A metal-binding cysteine marks one end of this site on the periplasmic mercury ion-binding protein from Pseudomonadota. The binder is a 121-residue nanobody (VHH), numbered sequentially along its chain rather than by an antibody scheme. All structures here are modeled, so read every effect on binding as a prediction, not a measurement.

Target sequence: MRLTILLALALPPLLSFAGTPRTVMLDVRSMDCAVCPITIRKALERVPGVNEAKVDFDRKTATVTYDPERATPDALIQATTQVGYPSTLHP

Starting nanobody: QVQLQESGGGVVGPGGSLRLACAFSGRTSSIHRVAWFRQTPGEERDFVAAINWGSGGASYGDFVEGRFTITRDNAKNTVNLQMNFLKPEDTADYYCAALSLDDDGYLESYWGQGTQVTVSS

Modelled complex:
């Protein structure tokens, strides 16, 4: 009975749940080939906490939706940089 | 498997120049981008430059400030980094990396052993 109350206070649904997903856009000006968007998307998708990465070749951008408790914009920038596509956070 | 071999490192005075080369061998058909990174002991790797293998389009890290030029020779499977106006802070191990995306969608990076560049008076 007292343990069941403590279990309710454990707030388990919210403990794993932290923030609302955030979306940022990266400028990836080095994106100048047909294969470039694939590599950039896959590098971003490998970052823990990334839910979705959409790469727009014509605009040279990557739009990333992520869990802010697991990933940061800097981690996204480093992920594209480490596969040879330096990026910056779009204002 | 892709094997990379860097060469061209050495010791040079401030303001000097060096030309690094990166040669690939092995299963190179999926290589689409080649990059140079550098690393000093105790620090993370810094992005230096990259080139698209097909198009020849190049990009550079901010600290390069127009001093380095990356080029490729598709026939020889080589990428070169011309480094001019070298500064003591350019002292590092320079690593070549080849970026592969195969038909199954696996993204793989292959790294060379590094070549040391030392800039000292």
């Amino acid at each position: 009975m007292r343990l069941t109350i403590l279990l309710a206070l454990a707030l388990p649904p919210l403990l794993s749940f932290a923030g609302t997903p955030r979306t940022v856009m990266l400028d990836v000006r080095s994106m100048d080939c047909a294969v470039c968007p694939i590599t950039i998307r896959k590098a971003l998708e490998r970052v823990p906490g990334v839910n979705e990465a959409k790469v727009d070749f014509d605009r040279k951008t990557a739009t990333v939706t992520y869990d802010p408790e697991r990933a940061t914009p800097d981690a996204l920038i480093q992920a594209t940089t480490q596969v040879g596509y330096p990026s910056t956070l779009h204002p | 498997q892709v094997q990379l071999q860097e060469s061209g490192g050495g010791v040079v005075g401030p303001g000097g120049s060096l030309r690094l080369a990166c040669a690939f061998s092995g299963r190179t058909s999926s290589i689409h981008r080649v990059a140079w990174f550098r690393q000093t002991p105790g620090e993370e790797r810094d992005f230096v430059a990259a080139i698209n293998w097909g198009s020849g389009g190049a990009s550079y890290g901010d600290f390069v400030e127009g001093r380095f030029t990356i080029t490729r020779d598709n026939a020889k499977n080589t990428v070169n980094l011309q480094m001019n106006f070298l500064k003591p802070e350019d002292t590092a191990d320079y690593y070549c990396a080849a970026l592969s995306l195969d038909d199954d969608g696996y993204l793989e990076s292959y790294w060379g052993q590094g070549t040391q560049v030392t800039v000292s008076s």

At the start, the nanobody's CDR3 lies along the target helix spanning V35 to R46. Binder R33 and framework residues F37 and F47 cover the target's T81 to P86 stretch, while binder N52 meets the loop carrying target D32 and C33. Each candidate is compared with the parent, meaning the best design so far.

## Candidate 1: G105L+L107V

The G105L+L107V mutant is classed as affinity-reducing in the prediction. In CDR3, binder G105 trades its backbone hydrogen bond to target K42 for leucine packing against the same residue. Valine at 107 keeps target T39 and K42 but loses A43 and R46, and binder L101 slips off K42. Shorter reach along the helix may be the cost, but neither mutation is tested alone here.

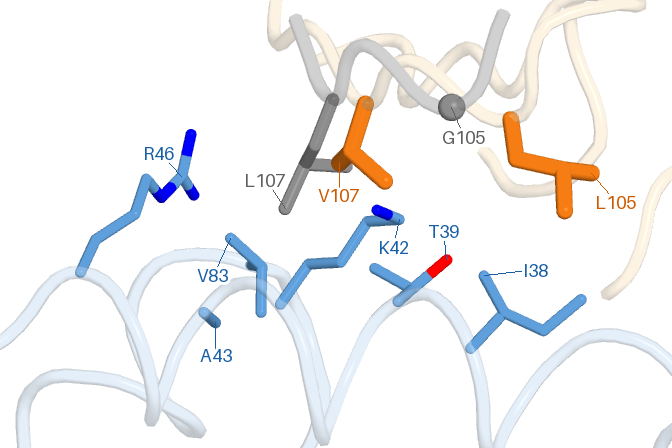
Binder L107V and G105L near target T39, K42, A43 and R46, with old side chains gray, new ones orange and target residues blue. The close-ups each come from a single predicted structure, whose polar contacts are dashed; the text counts only contacts that most of the models share.

## Candidate 2: G105R

The predicted outcome of G105R for target engagement is an improvement. Arginine keeps the backbone hydrogen bond to target K42, while binder D104 gains contact with target I38 and binder L101 loses K42. These contacts don't clearly explain the gain, though replacing a flexible glycine may steady CDR3. This becomes the parent.

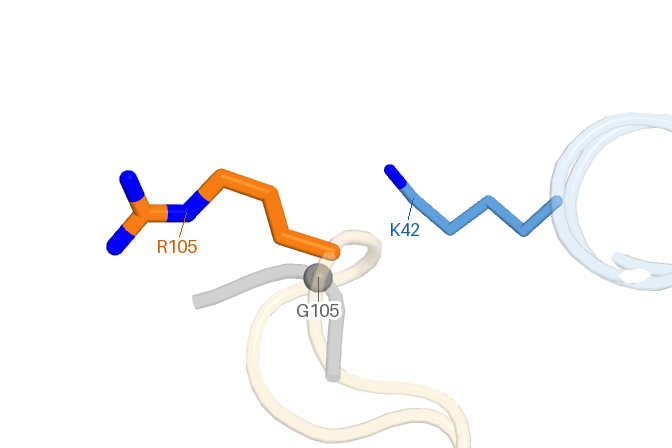
Binder G105R beside target K42.

## Candidate 3: R33Q+L101Y+R105K

Predicted binding strength for R33Q+L101Y+R105K is far lower than for the parent. The complex has no reliable placement, so new contacts can't be read. In the parent, R33 of CDR1 hydrogen-bonds to the backbone of target G84 and rests against Y85, while binder L101 covers target V35 and I38. Glutamine's shorter reach or tyrosine's bulk could be at fault, and the lysine can't be cleared either.

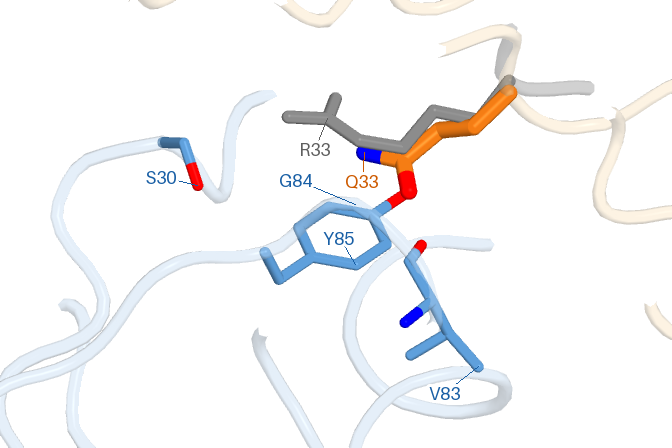
Binder R33Q near target S30, V83, G84 and Y85, with the variant laid onto the earlier design's pose.

## Candidate 4: N52H+D104L+L107I

With N52H+D104L+L107I, modeled binding deteriorates sharply versus the parent. Again the nanobody finds no dependable position. The mutations disturb CDR2's hydrogen bond to target D32, binder D104's contact with target I38 and the leucine lying along the helix. Isoleucine branches closer to the backbone than leucine and may fit differently, but the blame can't be divided.

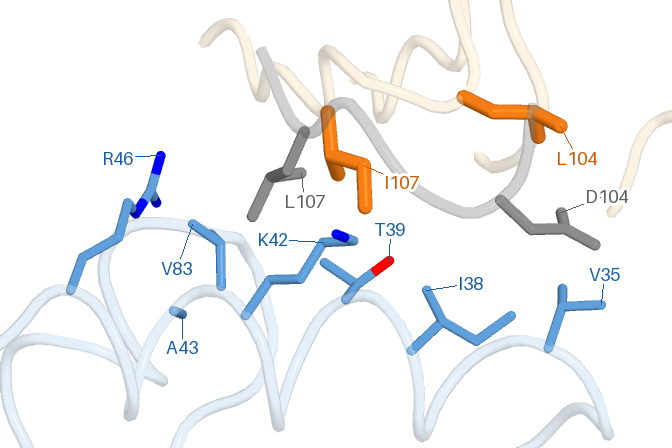
Binder L107I and D104L along target I38, T39, K42, A43 and R46.

## Candidate 5: N52D

The N52D mutation is predicted to compromise affinity severely. Aspartate still touches target C33 but loses the hydrogen bond to target D32, and renewed contact between binder L101 and target K42 doesn't compensate. Asparagine can donate a hydrogen bond to a carboxylate, whereas aspartate brings a second negative charge. Repulsion is the likely problem.

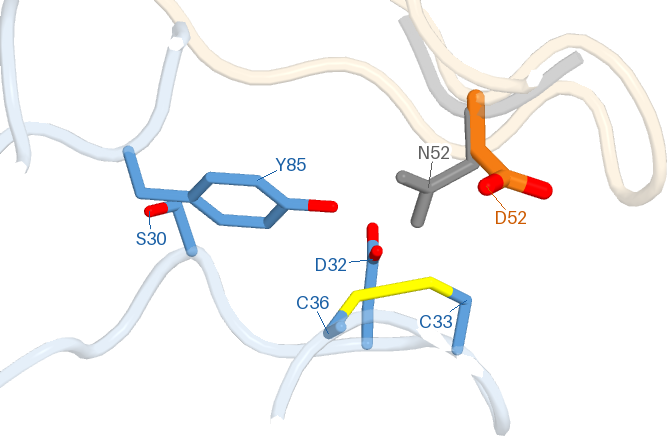
Binder N52D near target D32 and C33.

## Candidate 6: L99W

The model classes L99W as roughly affinity-neutral. At the base of CDR3, tryptophan extends leucine's contact with target V83 to include G84. Meanwhile binder H32, R33 and L107 lose packing against target T39, G84 and A43, respectively. The bigger ring seems to gain about as much as its neighbors give up, and the parent stays.

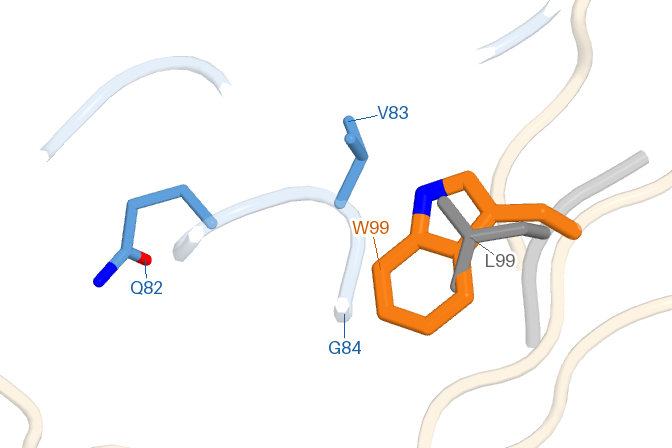
Binder L99W against target Q82, V83 and G84.

## Candidate 7: S59A+L101A+L107K

For S59A+L101A+L107K, the computed outcome is a large loss of target engagement. No trustworthy arrangement of the complex emerges. Binder S59 in CDR2 only grazes the target in the parent, whereas both leucines sit against the helix. Shrinking one and putting a positive charge near target K42 and R46 with the other are plausible causes, though neither is isolated.

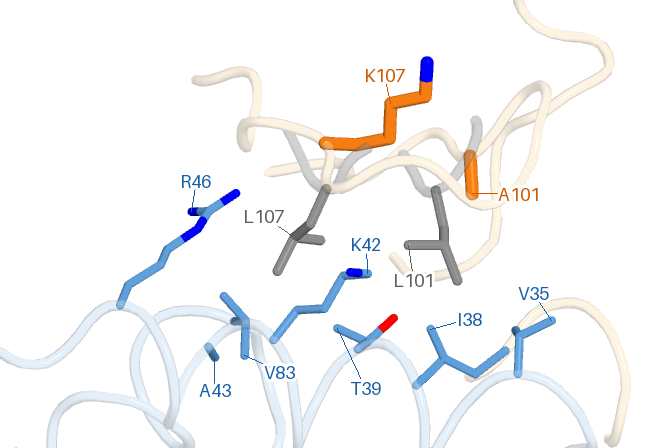
Binder L107K and L101A near target V35, I38, K42 and R46, with the variant laid onto the earlier design's pose.

## Candidate 8: N52G

Binding strength for N52G seems about level with the parent in the model. Glycine gives up the contacts with target D32 and C33, but the backbone of binder G57 now hydrogen-bonds to D32, and binder S59 settles against target P86. So the asparagine looks dispensable, which supports charge as the trouble with N52D. The parent is unchanged.

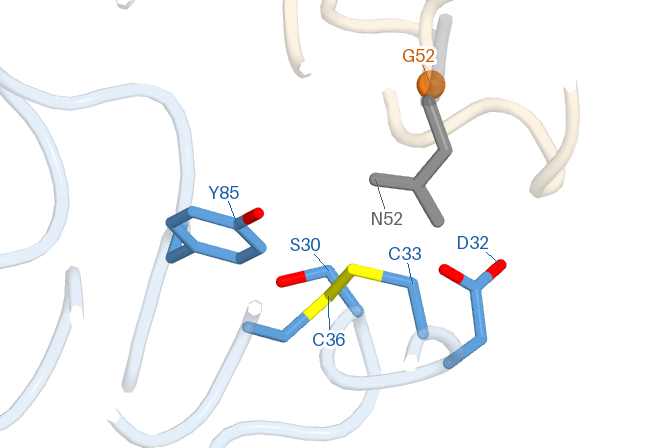
Binder N52G near target S30, D32 and C33.

## Candidate 9: N52G+L99W

With N52G+L99W, predicted binding improves over the parent. Binder W99 covers target V83 and G84, and CDR2 again reaches target D32 through G57 and P86 through S59. Some packing by binder H32, F37 and F47 is lost. Each mutation is neutral alone, so the gain belongs to the pair; perhaps the rearranged CDR2 lets the tryptophan sit more comfortably. Both are carried forward.

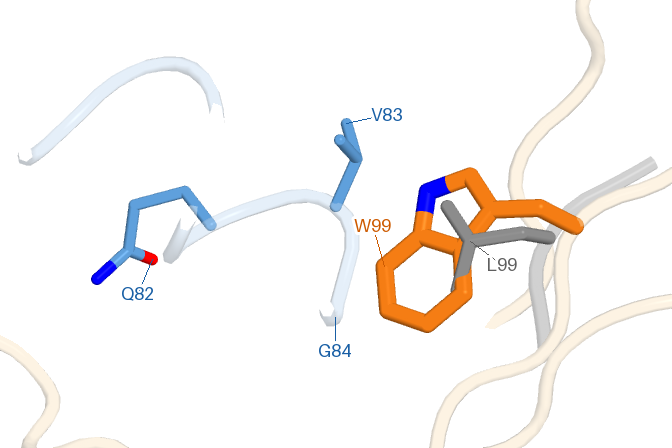
Binder L99W, in the double mutant, beside target V83 and G84.

## Candidate 10: A35L+L101I+L107P

Together, A35L+L101I+L107P are expected to compromise affinity. Leucine at binder 35 in CDR1 only brushes target V83 and G84. Isoleucine at 101 keeps target V35 and I38 but loses K42, and proline at 107 swaps target T39 for I38. Binder R33 gains a salt bridge to target D32, yet binder H32 loses its hydrogen bond to T39 and F37 leaves target Q82. The shifted fit apparently costs more than it returns.

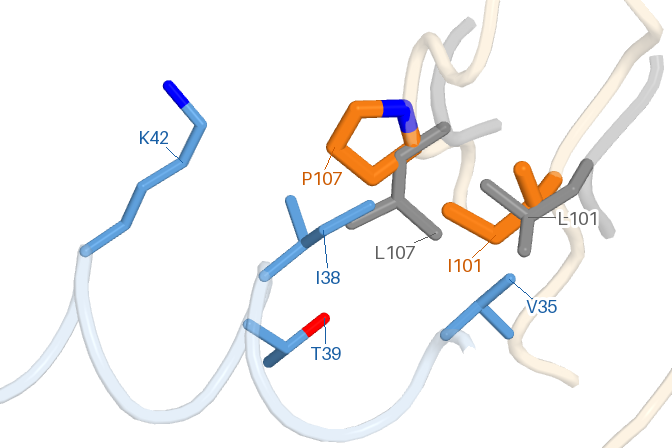
Binder L101I and L107P near target V35, I38, T39 and K42, with the old binder laid onto the new pose.

## Candidate 11: R33I+G57A+R105T

The R33I+G57A+R105T mutant is classed as strongly affinity-reducing by the calculation. Its binding mode is too uncertain to interpret. Isoleucine cannot supply arginine's side-chain hydrogen bond to target G84. The other mutations alter residues whose backbones bond to target D32 and K42, so any of them could contribute.

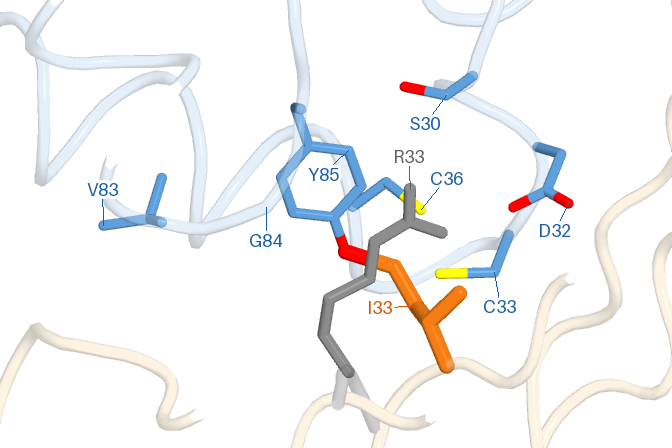
Binder R33I near target D32, G84 and Y85.

## Candidate 12: A50F+S59G+R105E

The modeled outcome of A50F+S59G+R105E is a large loss. In CDR2, phenylalanine at 50 contacts target S30 and P86 in place of alanine's G84, and glycine at 59 lets go of P86. Glutamate at 105 exchanges the backbone bond to target K42 for contact with I38 and a salt bridge to R41, while binder L101 loses target V35. Crowding at 50 is one possibility; whatever the cause, a new salt bridge doesn't rescue the design.

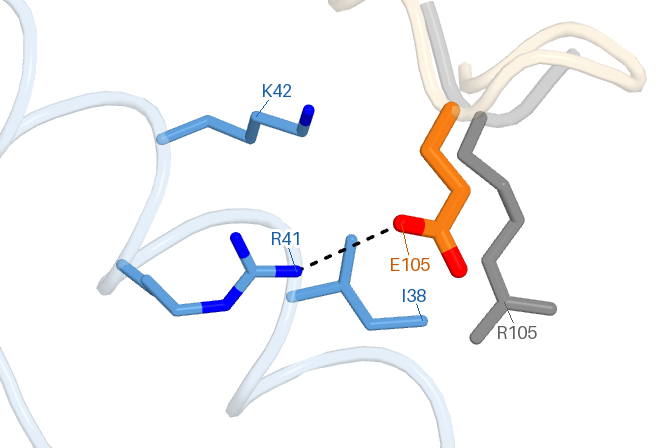
Binder R105E near target I38, R41 and K42.

## Candidate 13: L101A

Predicted binding strength for L101A is lower than for the parent. Leucine spans target V35, I38 and K42, while alanine reaches only I38. Binder D104 picks up a salt bridge to target R41 and a backbone bond to K42 as binder R105 loses its own. This single mutation suggests that polar contacts nearby don't make up for lost hydrophobic coverage of the helix.

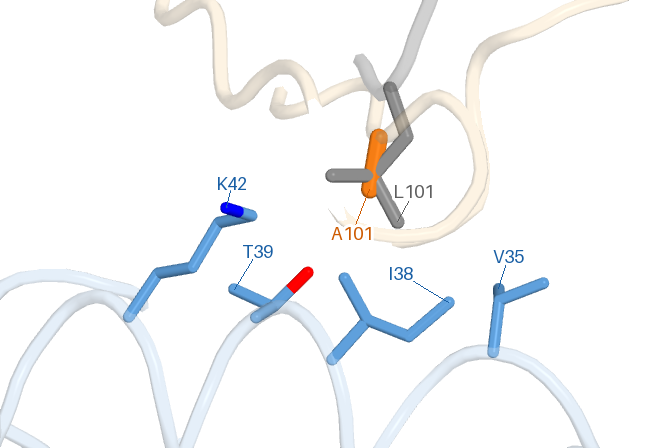
Binder L101A facing target V35, I38, T39 and K42.

## Candidate 14: S55K+S59P

With S55K+S59P, computed binding holds roughly steady versus the parent. Both sit in CDR2: lysine at 55 comes only into glancing contact with target D32, and proline at 59 adds target S30 to the existing P86 contact. Binder R33 gains hydrogen bonds to S30 and binder H32 reaches target C33, but binder G57 loses its bond to D32. These changes appear to cancel, and the parent stays.

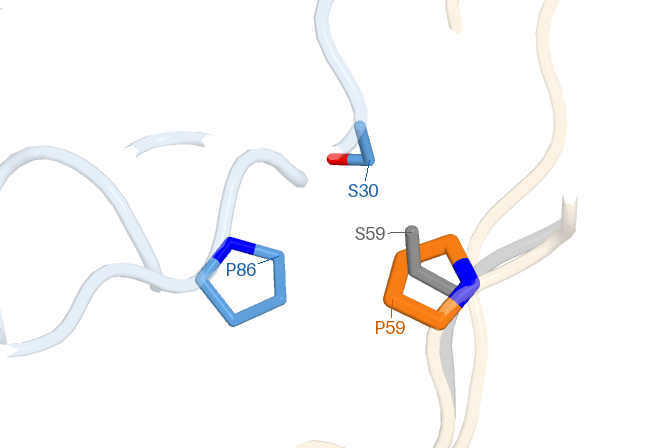
Binder S59P beside target S30 and P86.

## Candidate 15: S55K+S59P+R105L

The S55K+S59P+R105L combination is predicted to boost affinity. The CDR2 and CDR1 contacts change as in the previous candidate, so the difference points to R105L, at least in this background. Leucine gives up the backbone bond to target K42 and lies against I38, a hydrophobic partner that should suit it. Removing positive charge near target R41 and K42 may also help. Leucine here also featured in candidate 1, but with L107V and a different parent. All three mutations are kept.

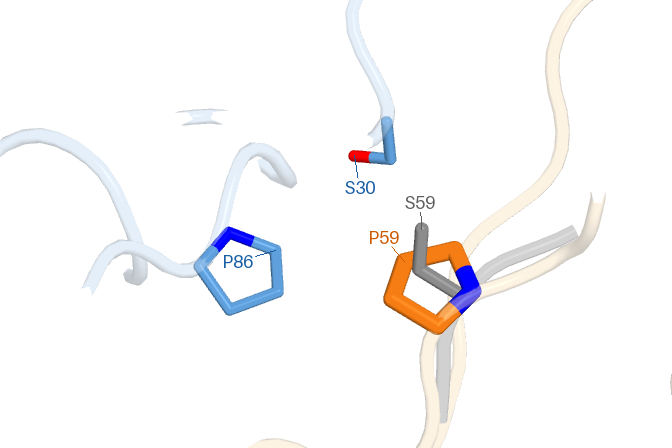
Binder S59P, in the triple mutant, near target S30 and P86.

## Candidate 16: R33N

The prediction classes R33N as strongly affinity-reducing. In this parent, the arginine hydrogen-bonds to target S30 and the G84 backbone, forms a salt bridge with D32 and leans on G84 and Y85. Asparagine bonds to the backbone of target V83 and G84 and still touches Y85, but loses S30 and D32. Binder L107 also loses target K42. Arginine's length and charge seem necessary to bridge both target loops, consistent with the glutamine and isoleucine candidates.

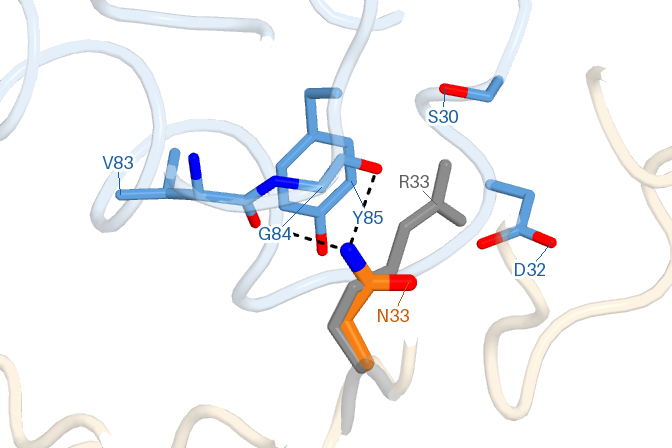
Binder R33N among target S30, D32, V83, G84 and Y85.

## Candidate 17: G54L+L105P

The expected outcome of G54L+L105P for target engagement is a large loss. Binder G54 in CDR2 bonds to target D32 through its backbone, whereas leucine makes no lasting contact, perhaps because the turn needs glycine's flexibility. Proline at 105 restores the backbone bond to target K42 but abandons I38. Binder H32 regains packing on target T39, and W99 loses G84. Either mutation could drive the drop.

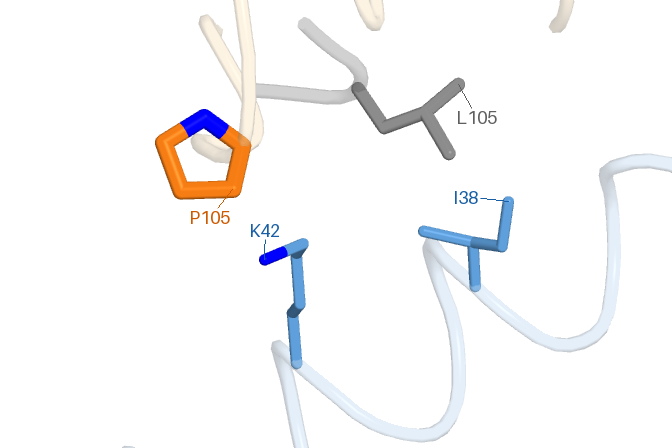
Binder L105P near target I38 and K42.

## What this target wants

The best design is candidate 15, which differs from the start by N52G+S55K+S59P+L99W+G105L. It is predicted to bind far better than the starting nanobody, with a confidently modeled interface.

Final sequence: QVQLQESGGGVVGPGGSLRLACAFSGRTSSIHRVAWFRQTPGEERDFVAAIGWGKGGAPYGDFVEGRFTITRDNAKNTVNLQMNFLKPEDTADYYCAAWSLDDDLYLESYWGQGTQVTVSS

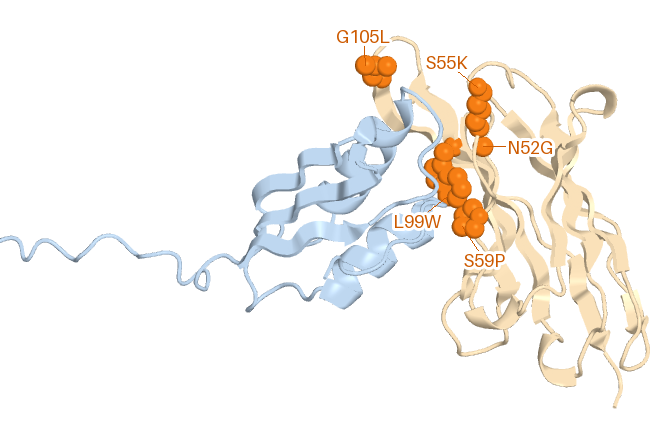
The final complex, with the target pale blue, the binder pale orange and side chains that differ from the start as orange spheres.

The predictions favor arginine at binder 33, long and charged enough to link target S30 and D32 with G84 and Y85. Along the helix they favor hydrophobic coverage: binder L101 on target V35 and I38, L105 on I38, and L107 on T39 and K42. The case for L107 is less direct, since it is only ever replaced alongside other mutations.

Over target V83 and G84, binder W99 is favored when paired with G52. In CDR2, the best model has G54 bonding to target D32, a small A50 against G84, and P59 against S30 and P86, though P59 and K55 show no benefit as a pair. Binder H32, bonded to target T39, and framework F37 and F47, on target Q82 and T81/G84/P86, complete the interface but are never varied.

The models argue against negative charge at binder 52, a shorter side chain at 33 and trimming 101 to alanine. Bulk at 50 or 54 is suspect too, though seen only in combinations. New salt bridges to target R41 appear only in candidates predicted to bind worse, so they look like a poor trade for packing along the helix.